Substitutions in a minibinder against a ribosomal subunit interface protein

A tyrosine on one helix of the target lay at the heart of the binding site, met by two phenylalanines and an alanine from a 66-residue, three-helix minibinder. The target was the ribosomal subunit interface protein of Candidatus Magasanikbacteria. All structures and binding effects described here were predicted by computation, not measured in experiments.

Target sequence: MTINIQCSNIESSGALKQYTETKLLTLTKFFDNIQKIDADIGVRDHHHNKGKKYYAEVNVYIPGKIVRVAKDTEDLYKAIDKVKDHLKVELQKIKEKMRRQDRRTIRDQKVYKPEVE

Starting binder sequence: QEEEDFDEEDIEYAEVLLDRYEGQADALDAQLAQNEREAAHDSGEAAEFFRKLRAALRYLKRKRAQ

This is the structural model for those sequences.
Amino acid sequence: MTINIQCSNIESSGALKQYTETKLLTLTKFFDNIQKIDADIGVRDHHHNKGKKYYAEVNVYIPGKIVRVAKDTEDLYKAIDKVKDHLKVELQKIKEKMRRQDRRTIRDQKVYKPEVE
Amino acid sequence: QEEEDFDEEDIEYAEVLLDRYEGQADALDAQLAQNEREAAHDSGEAAEFFRKLRAALRYLKRKRAQ
């Protein structure tokens, strides 16, 4: 599984990259089949999000879907935390939906009925 | 007994990183120490994250040795 981190309008550092990587890697602890994660973090141009100049935008690629979350904050590290927490919630919802679909598929396999087979 | 300066979330972070470092705990700790110093220039919270992560890594190193 690959994590790509791009820094926009900021200087990248080992600390910032490892902080980001570490927070996002924990998503693999509760969601299997993450194919890759693309993160874009940095400073927005001066279009005034009320002092929230830092952003983190993350795409998580899973089979058949891209889960995308973006957060703006006054502190870049806080933006990363918020995105990770939101992604965790979204991925948990998707995992639960997939488990329900799998149960329906098993139920529908054959005839079966109550008594037989 | 060591100082309790980390929680379960810190252990999760240390676990994923240690697996990515293929169990090379000393190399990981050296990198975390460097990143702790770098983060202190920008964010005390981020520096604290790395410090707690190093404490959790030491805990895991001892536990895996048992």

The binder's first helix ran along target residues Glu21 to Lys29 and also reached target Lys84. Its second helix met target Gly14, Ala15 and Gln18, while its third covered target Tyr19 and Tyr77. Each variant was built on the running best, initially the starting design, and compared with it.

The first variant changed phenylalanine 49 to tyrosine and leucine 53 to phenylalanine, both in the third helix. In the model, this appeared to leave the binder far worse at binding. Binder Phe49 had rested against target Tyr19, Thr22 and Lys23, with binder Leu53 grazing that threonine. The variant could not be placed reliably, so crowding by the two larger side chains was only a possible explanation.

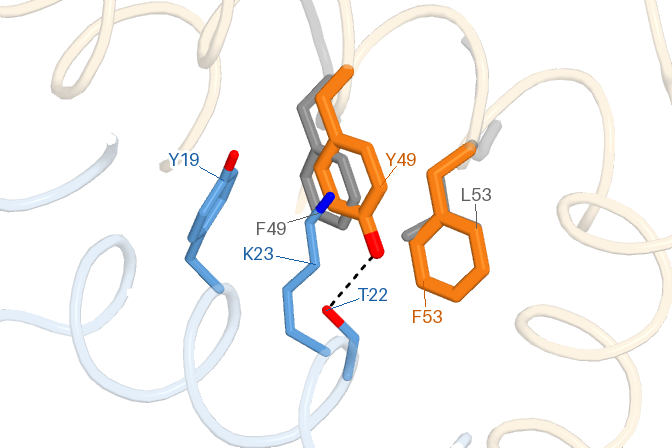
Phenylalanine 49 to tyrosine and leucine 53 to phenylalanine, with old side chains in gray, new ones in orange and target Tyr19, Thr22 and Lys23 in blue. Throughout, dashed lines are the polar contacts of just the one model drawn; the text follows the consensus of the predictions, so the two can differ.

When glutamate 45 to arginine plus phenylalanine 49 to tyrosine was set against the running best, the predicted advantage went to the running best. Binder Arg45 gained a salt bridge to target Asp81 and lay against target Tyr77 and Lys78, close to the lysine's like charge. Binder Tyr49 lost the contact with target Thr22, suggesting that a hydroxyl fitted poorly there.

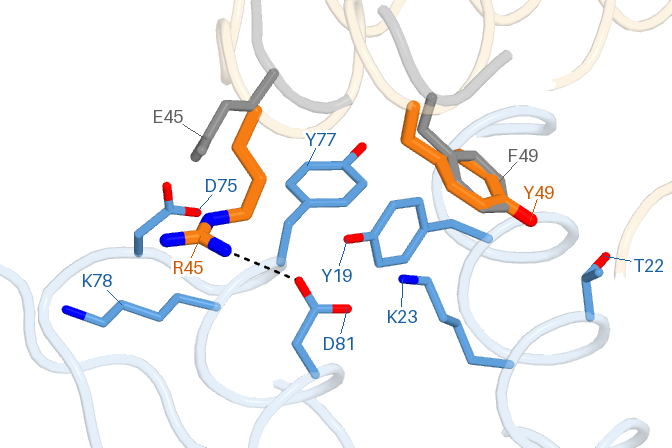
Glutamate 45 to arginine and phenylalanine 49 to tyrosine, with target Tyr19, Thr22, Lys78 and Asp81.

The computed binding call for glycine 44 to proline with glutamate 45 to arginine was a gain. Binder Pro44 made no lasting target contact, binder Arg45 only brushed target Asp75, and binder Glu38 added packing against target Ala15. These contacts explained little, although proline may have stiffened the start of the third helix. Both substitutions were carried forward.

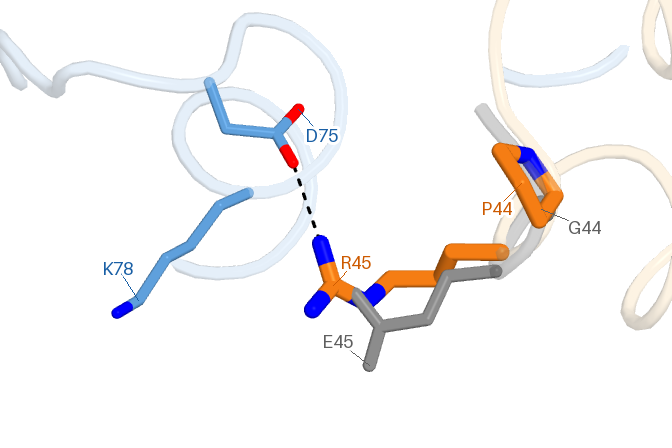
Glycine 44 to proline and glutamate 45 to arginine, with target Asp75 and Lys78.

For the variant combining phenylalanine 49 to alanine and phenylalanine 50 to methionine, predicted affinity declined sharply. Binder Ala49 hardly reached target Tyr19, and binder Met50 kept target Ala15 and Tyr19 but lost Gln18. Removing both rings probably left this surface poorly covered, and new hydrogen bonds elsewhere did not compensate.

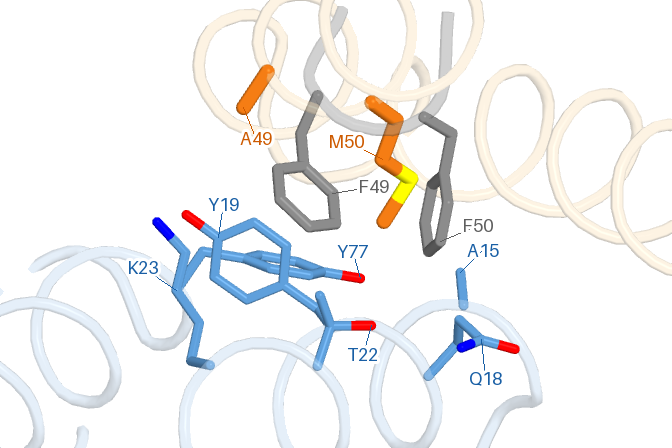
Phenylalanine 49 to alanine and phenylalanine 50 to methionine, with target Ala15, Gln18, Tyr19 and Thr22.

Once tyrosine 13 to glutamine and leucine 32 to tyrosine were in the sequence, modelled affinity was much lower. In the first helix, binder Tyr13 had spanned target Thr22, Lys23 and Thr26 and hydrogen-bonded to the lysine; glutamine reached only target Thr26. Binder Tyr32 formed hydrogen bonds to target Gln18 and Thr22, but binder Asn35 lost its bond to that glutamine and binder Arg20 its salt bridge. Either substitution could have been responsible.

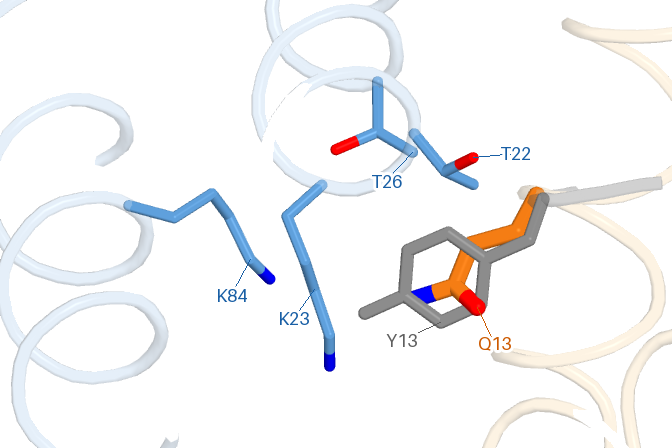
Tyrosine 13 to glutamine, with target Thr22, Lys23, Thr26 and Lys84.

The model's reading of phenylalanine 49 to valine with phenylalanine 50 to leucine was a probable loss in affinity. Both aliphatic side chains still met target Tyr19, but neither reached the surrounding residues that the rings had covered. Hydrophobic character alone seemed insufficient for this pair of positions.

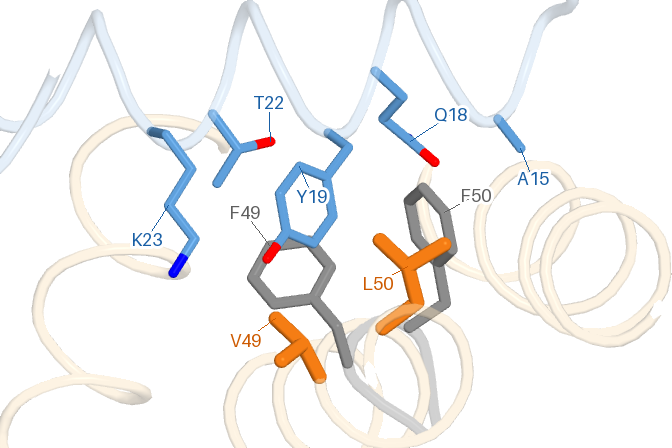
Phenylalanine 49 to valine and phenylalanine 50 to leucine, with target Ala15, Gln18, Tyr19, Thr22 and Lys23.

Leucine 28 to aspartate with phenylalanine 49 to leucine appeared to leave the modelled binder no better or worse at binding. Binder position 28 gave up only a glancing contact with target Gln18. The binder settled differently, with its Leu49 against target Tyr77 and its Tyr13 against target Tyr19, which may have offset the missing ring. Neither substitution was kept.

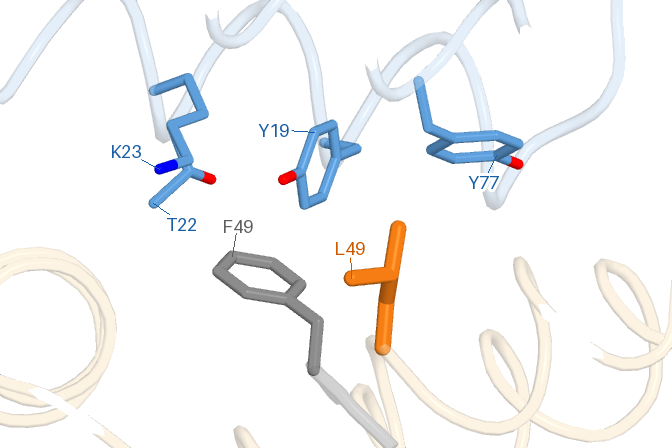
Phenylalanine 49 to leucine, with target Tyr19, Thr22, Lys23 and Tyr77.

Comparing arginine 20 to phenylalanine plus alanine 39 to arginine with the running best gave the running best a large predicted advantage. Binder Arg20 had paired with target Glu21 and lain against target Leu25, whereas phenylalanine found no stable partner. Binder Arg39 reached target Ala15 and Tyr77, while binder Glu38 lost its packing and backbone hydrogen bond at that alanine. Disruption at either site could have accounted for the loss.

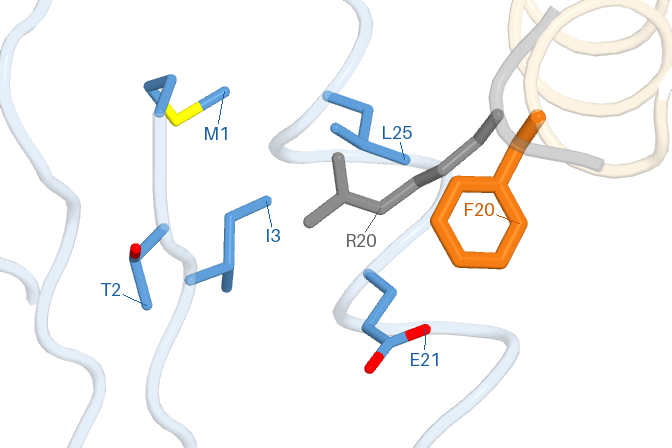
Arginine 20 to phenylalanine, with target Met1, Ile3, Glu21 and Leu25.

The computed call for leucine 17 to tyrosine with leucine 53 to aspartate was a large loss in binding. Binder Tyr17 added a hydrogen bond to target Thr22 and packing against target Gln18, but binder Val16 and Asn35 each lost a contact. Binder Asp53 had no steady target partner, and its charge may have disturbed hydrophobic packing among the binder's helices.

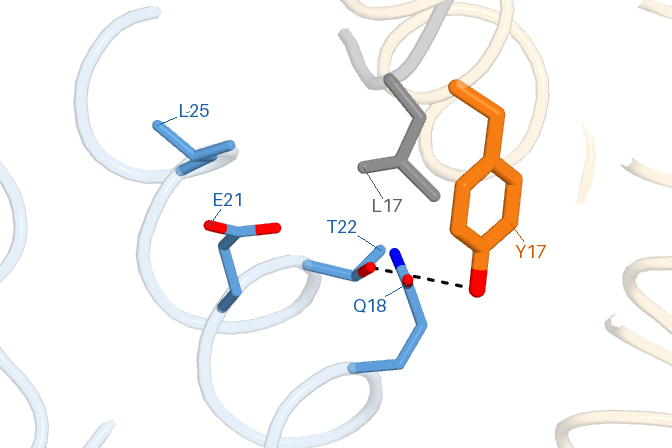
Leucine 17 to tyrosine, with target Gln18, Glu21, Thr22 and Leu25.

For asparagine 35 to alanine with glutamate 38 to glutamine, both in the second helix, predicted affinity held steady. Binder Ala35 gave up the asparagine's hydrogen bonds but sat against target Ala15 and Gln18. Binder Gln38 kept the backbone bond to target Ala15, though not to Gly14. New contacts from binder Gln31 and Leu32 to target Gln18 may have made up the difference. The variant was not retained.

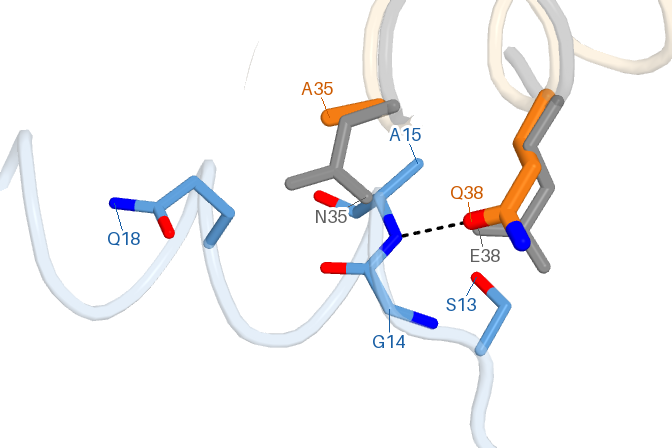
Asparagine 35 to alanine and glutamate 38 to glutamine, with target Gly14, Ala15 and Gln18.

With glutamate 15 to tyrosine and phenylalanine 49 to methionine in place, affinity was expected to be much lower. The salt bridge from binder Glu15 to target Lys29 disappeared, while binder Met49 touched the same target residues as phenylalanine had. A flexible chain may have fitted less snugly than a flat ring, but the contacts could not apportion the loss.

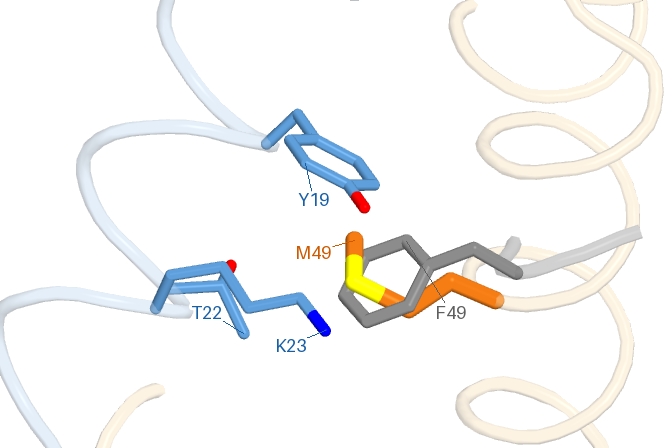
Phenylalanine 49 to methionine, with target Tyr19, Thr22 and Lys23.

Asparagine 35 to serine with aspartate 42 to glutamate read as a probable gain in modelled affinity. Binder Ser35 lost the asparagine's hydrogen bonds and instead leaned on target Gln18. Binder Asp42 had scarcely reached target Tyr77, whereas glutamate, one methylene longer, hydrogen-bonded to target Ser13 and Tyr77. That reach was a plausible benefit, though it was not tested alone. Both substitutions entered the running best.

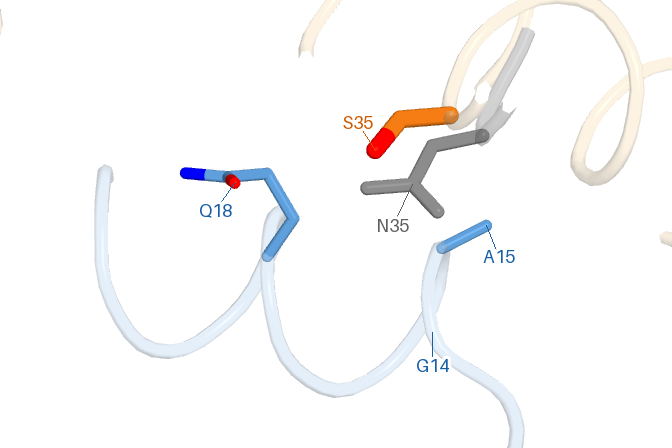
Asparagine 35 to serine, with target Gly14, Ala15 and Gln18.

In the model, valine 16 to alanine with arginine 20 to tyrosine left binding about where it had been. Binder Ala16 kept target Leu25 and Lys29 but lost Thr26. Binder Tyr20 exchanged the salt bridge to target Glu21 for packing across target Met1, Ile3 and Leu25, and binder Tyr21 hydrogen-bonded to the freed glutamate. The salt bridge therefore seemed replaceable, but the running best was unchanged.

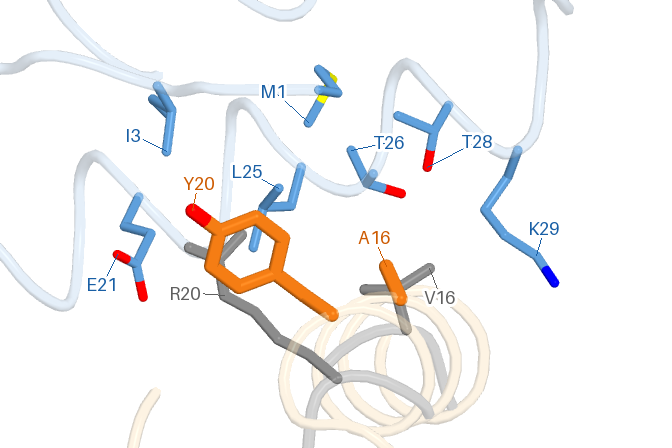
Valine 16 to alanine and arginine 20 to tyrosine, with target Met1, Ile3, Glu21, Leu25 and Lys29.

When glutamate 12 to aspartate plus glutamine 31 to isoleucine was set against the running best, the predicted advantage went to the variant. Binder Asp12 stayed against target Lys29 and added a salt bridge to it, perhaps because the shorter chain placed its carboxylate better. Binder Ile31, like the glutamine, only skimmed target Gln18, although an effect within the binder could not be excluded. Both substitutions were carried forward.

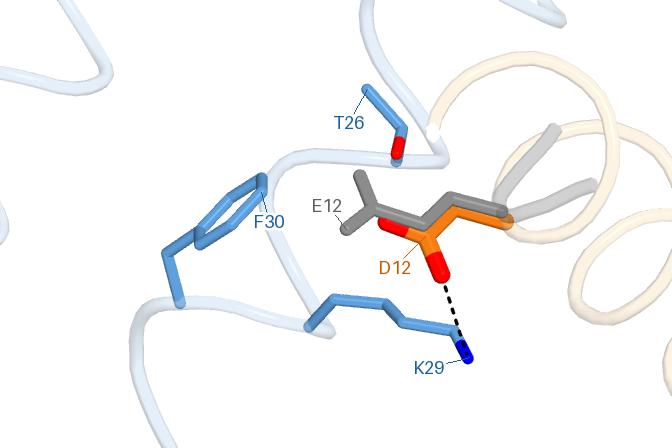
Glutamate 12 to aspartate, with target Thr26, Lys29 and Phe30.

The binding call for glutamate 38 to aspartate with alanine 46 to threonine was a large predicted loss. Binder Asp38 was apparently too short to keep the hydrogen bonds to the backbone of target Gly14 and Ala15. Binder Thr46 retained target Tyr77 but lost Tyr19, and binder Ser43 and Arg45 both came away from target Tyr77. A branched side chain may have been too bulky for the alanine's place.

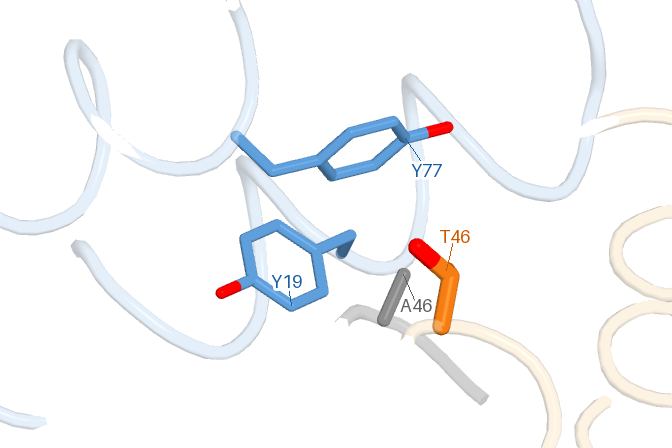
Alanine 46 to threonine, with target Tyr19 and Tyr77.

For valine 16 to alanine with leucine 17 to alanine, computed affinity stayed about level. Binder Ala16 kept only target Leu25, binder Ala17 grazed target Thr22 and Leu25, and binder Asp12 lost its salt bridge, while binder Tyr13 gained packing against target Lys84. Bulk at these two first-helix positions seemed dispensable. The variant was set aside.

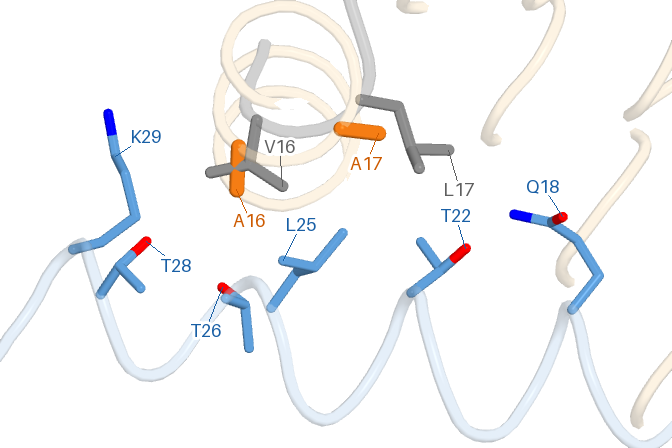
Valine 16 to alanine and leucine 17 to alanine, with target Thr22, Leu25, Thr26 and Lys29.

Once phenylalanine 49 to histidine and phenylalanine 50 to valine were introduced, predicted affinity was far lower. Binder His49 held target Tyr19 and Lys23 but not Thr22, and binder Val50 made no persistent target contact. A smaller, more polar ring beside a short side chain probably covered too little of the target helix.

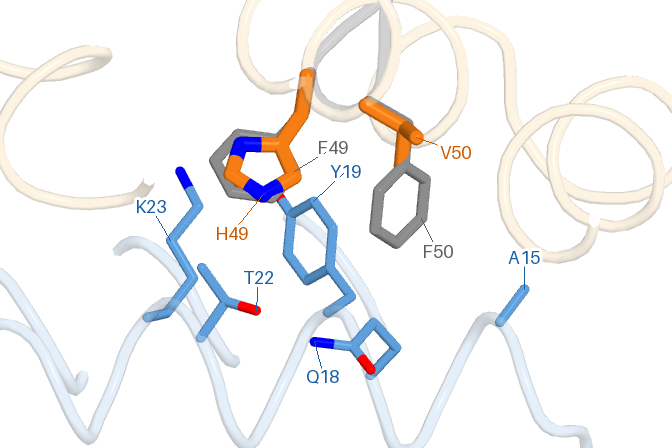
Phenylalanine 49 to histidine and phenylalanine 50 to valine, with target Ala15, Gln18, Tyr19, Thr22 and Lys23.

The model's reading of aspartate 12 to glutamate with tyrosine 13 to phenylalanine was a probable drop in affinity. The reversion at binder position 12 removed its salt bridge to target Lys29. Binder Phe13 preserved the ring's packing but, lacking a hydroxyl, lost the hydrogen bonds to target Lys23 and Lys84. Either polar loss may have contributed.

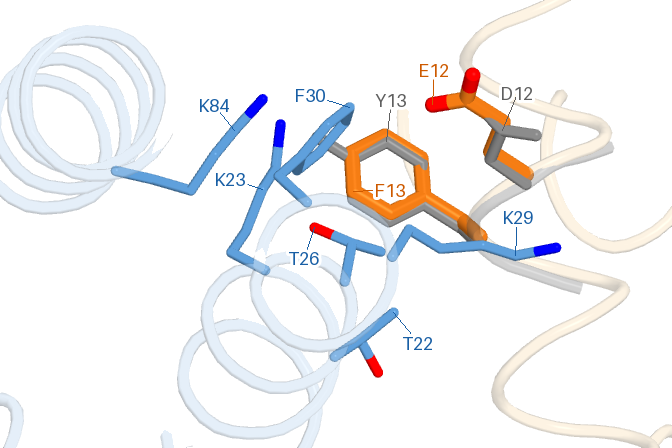
Aspartate 12 to glutamate and tyrosine 13 to phenylalanine, with target Lys23, Thr26, Lys29 and Lys84.

Glutamate 15 to tyrosine with phenylalanine 50 to tyrosine appeared to leave predicted binding neither better nor worse. Binder Tyr50 kept the ring's contacts and added hydrogen bonds to the backbone of target Ala15 and Tyr19, while binder position 15 again lost its salt bridge to target Lys29. Either the effects cancelled or the bridge mattered little, which would implicate binder Met49 in the earlier loss. Neither substitution was adopted.

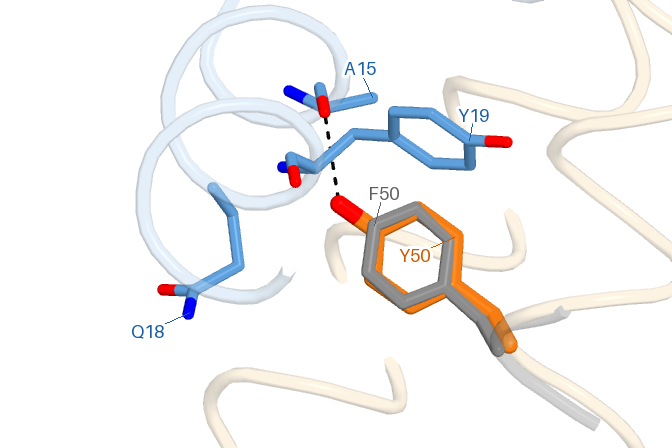
Phenylalanine 50 to tyrosine, with target Ala15, Gln18 and Tyr19.

The best design overall differed from the start by binder Asp12, Ile31, Ser35, Glu42, Pro44 and Arg45. It was predicted to bind far better than the starting design, and its interface was modelled with confidence. In this complex, binder Arg45 lay against target Tyr77 and Lys78 and formed a salt bridge with target Asp81.

Final binder sequence: QEEEDFDEEDIDYAEVLLDRYEGQADALDAILAQSEREAAHESPRAAEFFRKLRAALRYLKRKRAQ

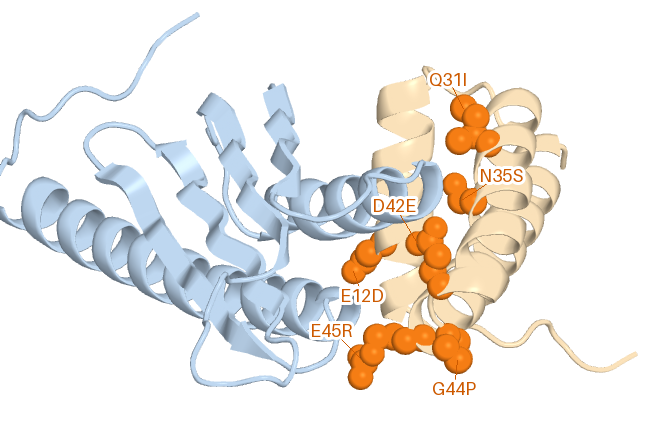
The final complex, with the target in pale blue, the binder in pale orange and side chains that differ from the start as orange spheres.

Taken together, the predictions favored aromatic cover of the helix bearing target Tyr19, supplied by phenylalanine at binder position 49, phenylalanine or tyrosine at 50, and tyrosine at 13, whose hydroxyl reached target Lys23 and Lys84. Around this core they favored acids of suitable length: binder Asp12 at target Lys29, binder Glu38 at the backbone of target Gly14 and Ala15, and binder Glu42 at target Ser13 and Tyr77. They also favored binder Pro44 with Arg45, and a small residue at binder position 46. Because substitutions came in pairs, these individual preferences remained inferences.

Binder positions 16, 17 and 35 tolerated small side chains, and position 20 accepted arginine or tyrosine. The predictions argued against replacing both central phenylalanines with smaller residues, putting tyrosine at binder position 49, altering binder Tyr13, shortening binder Glu38 while enlarging Ala46, or exchanging binder Leu53 for a bulkier or acidic residue.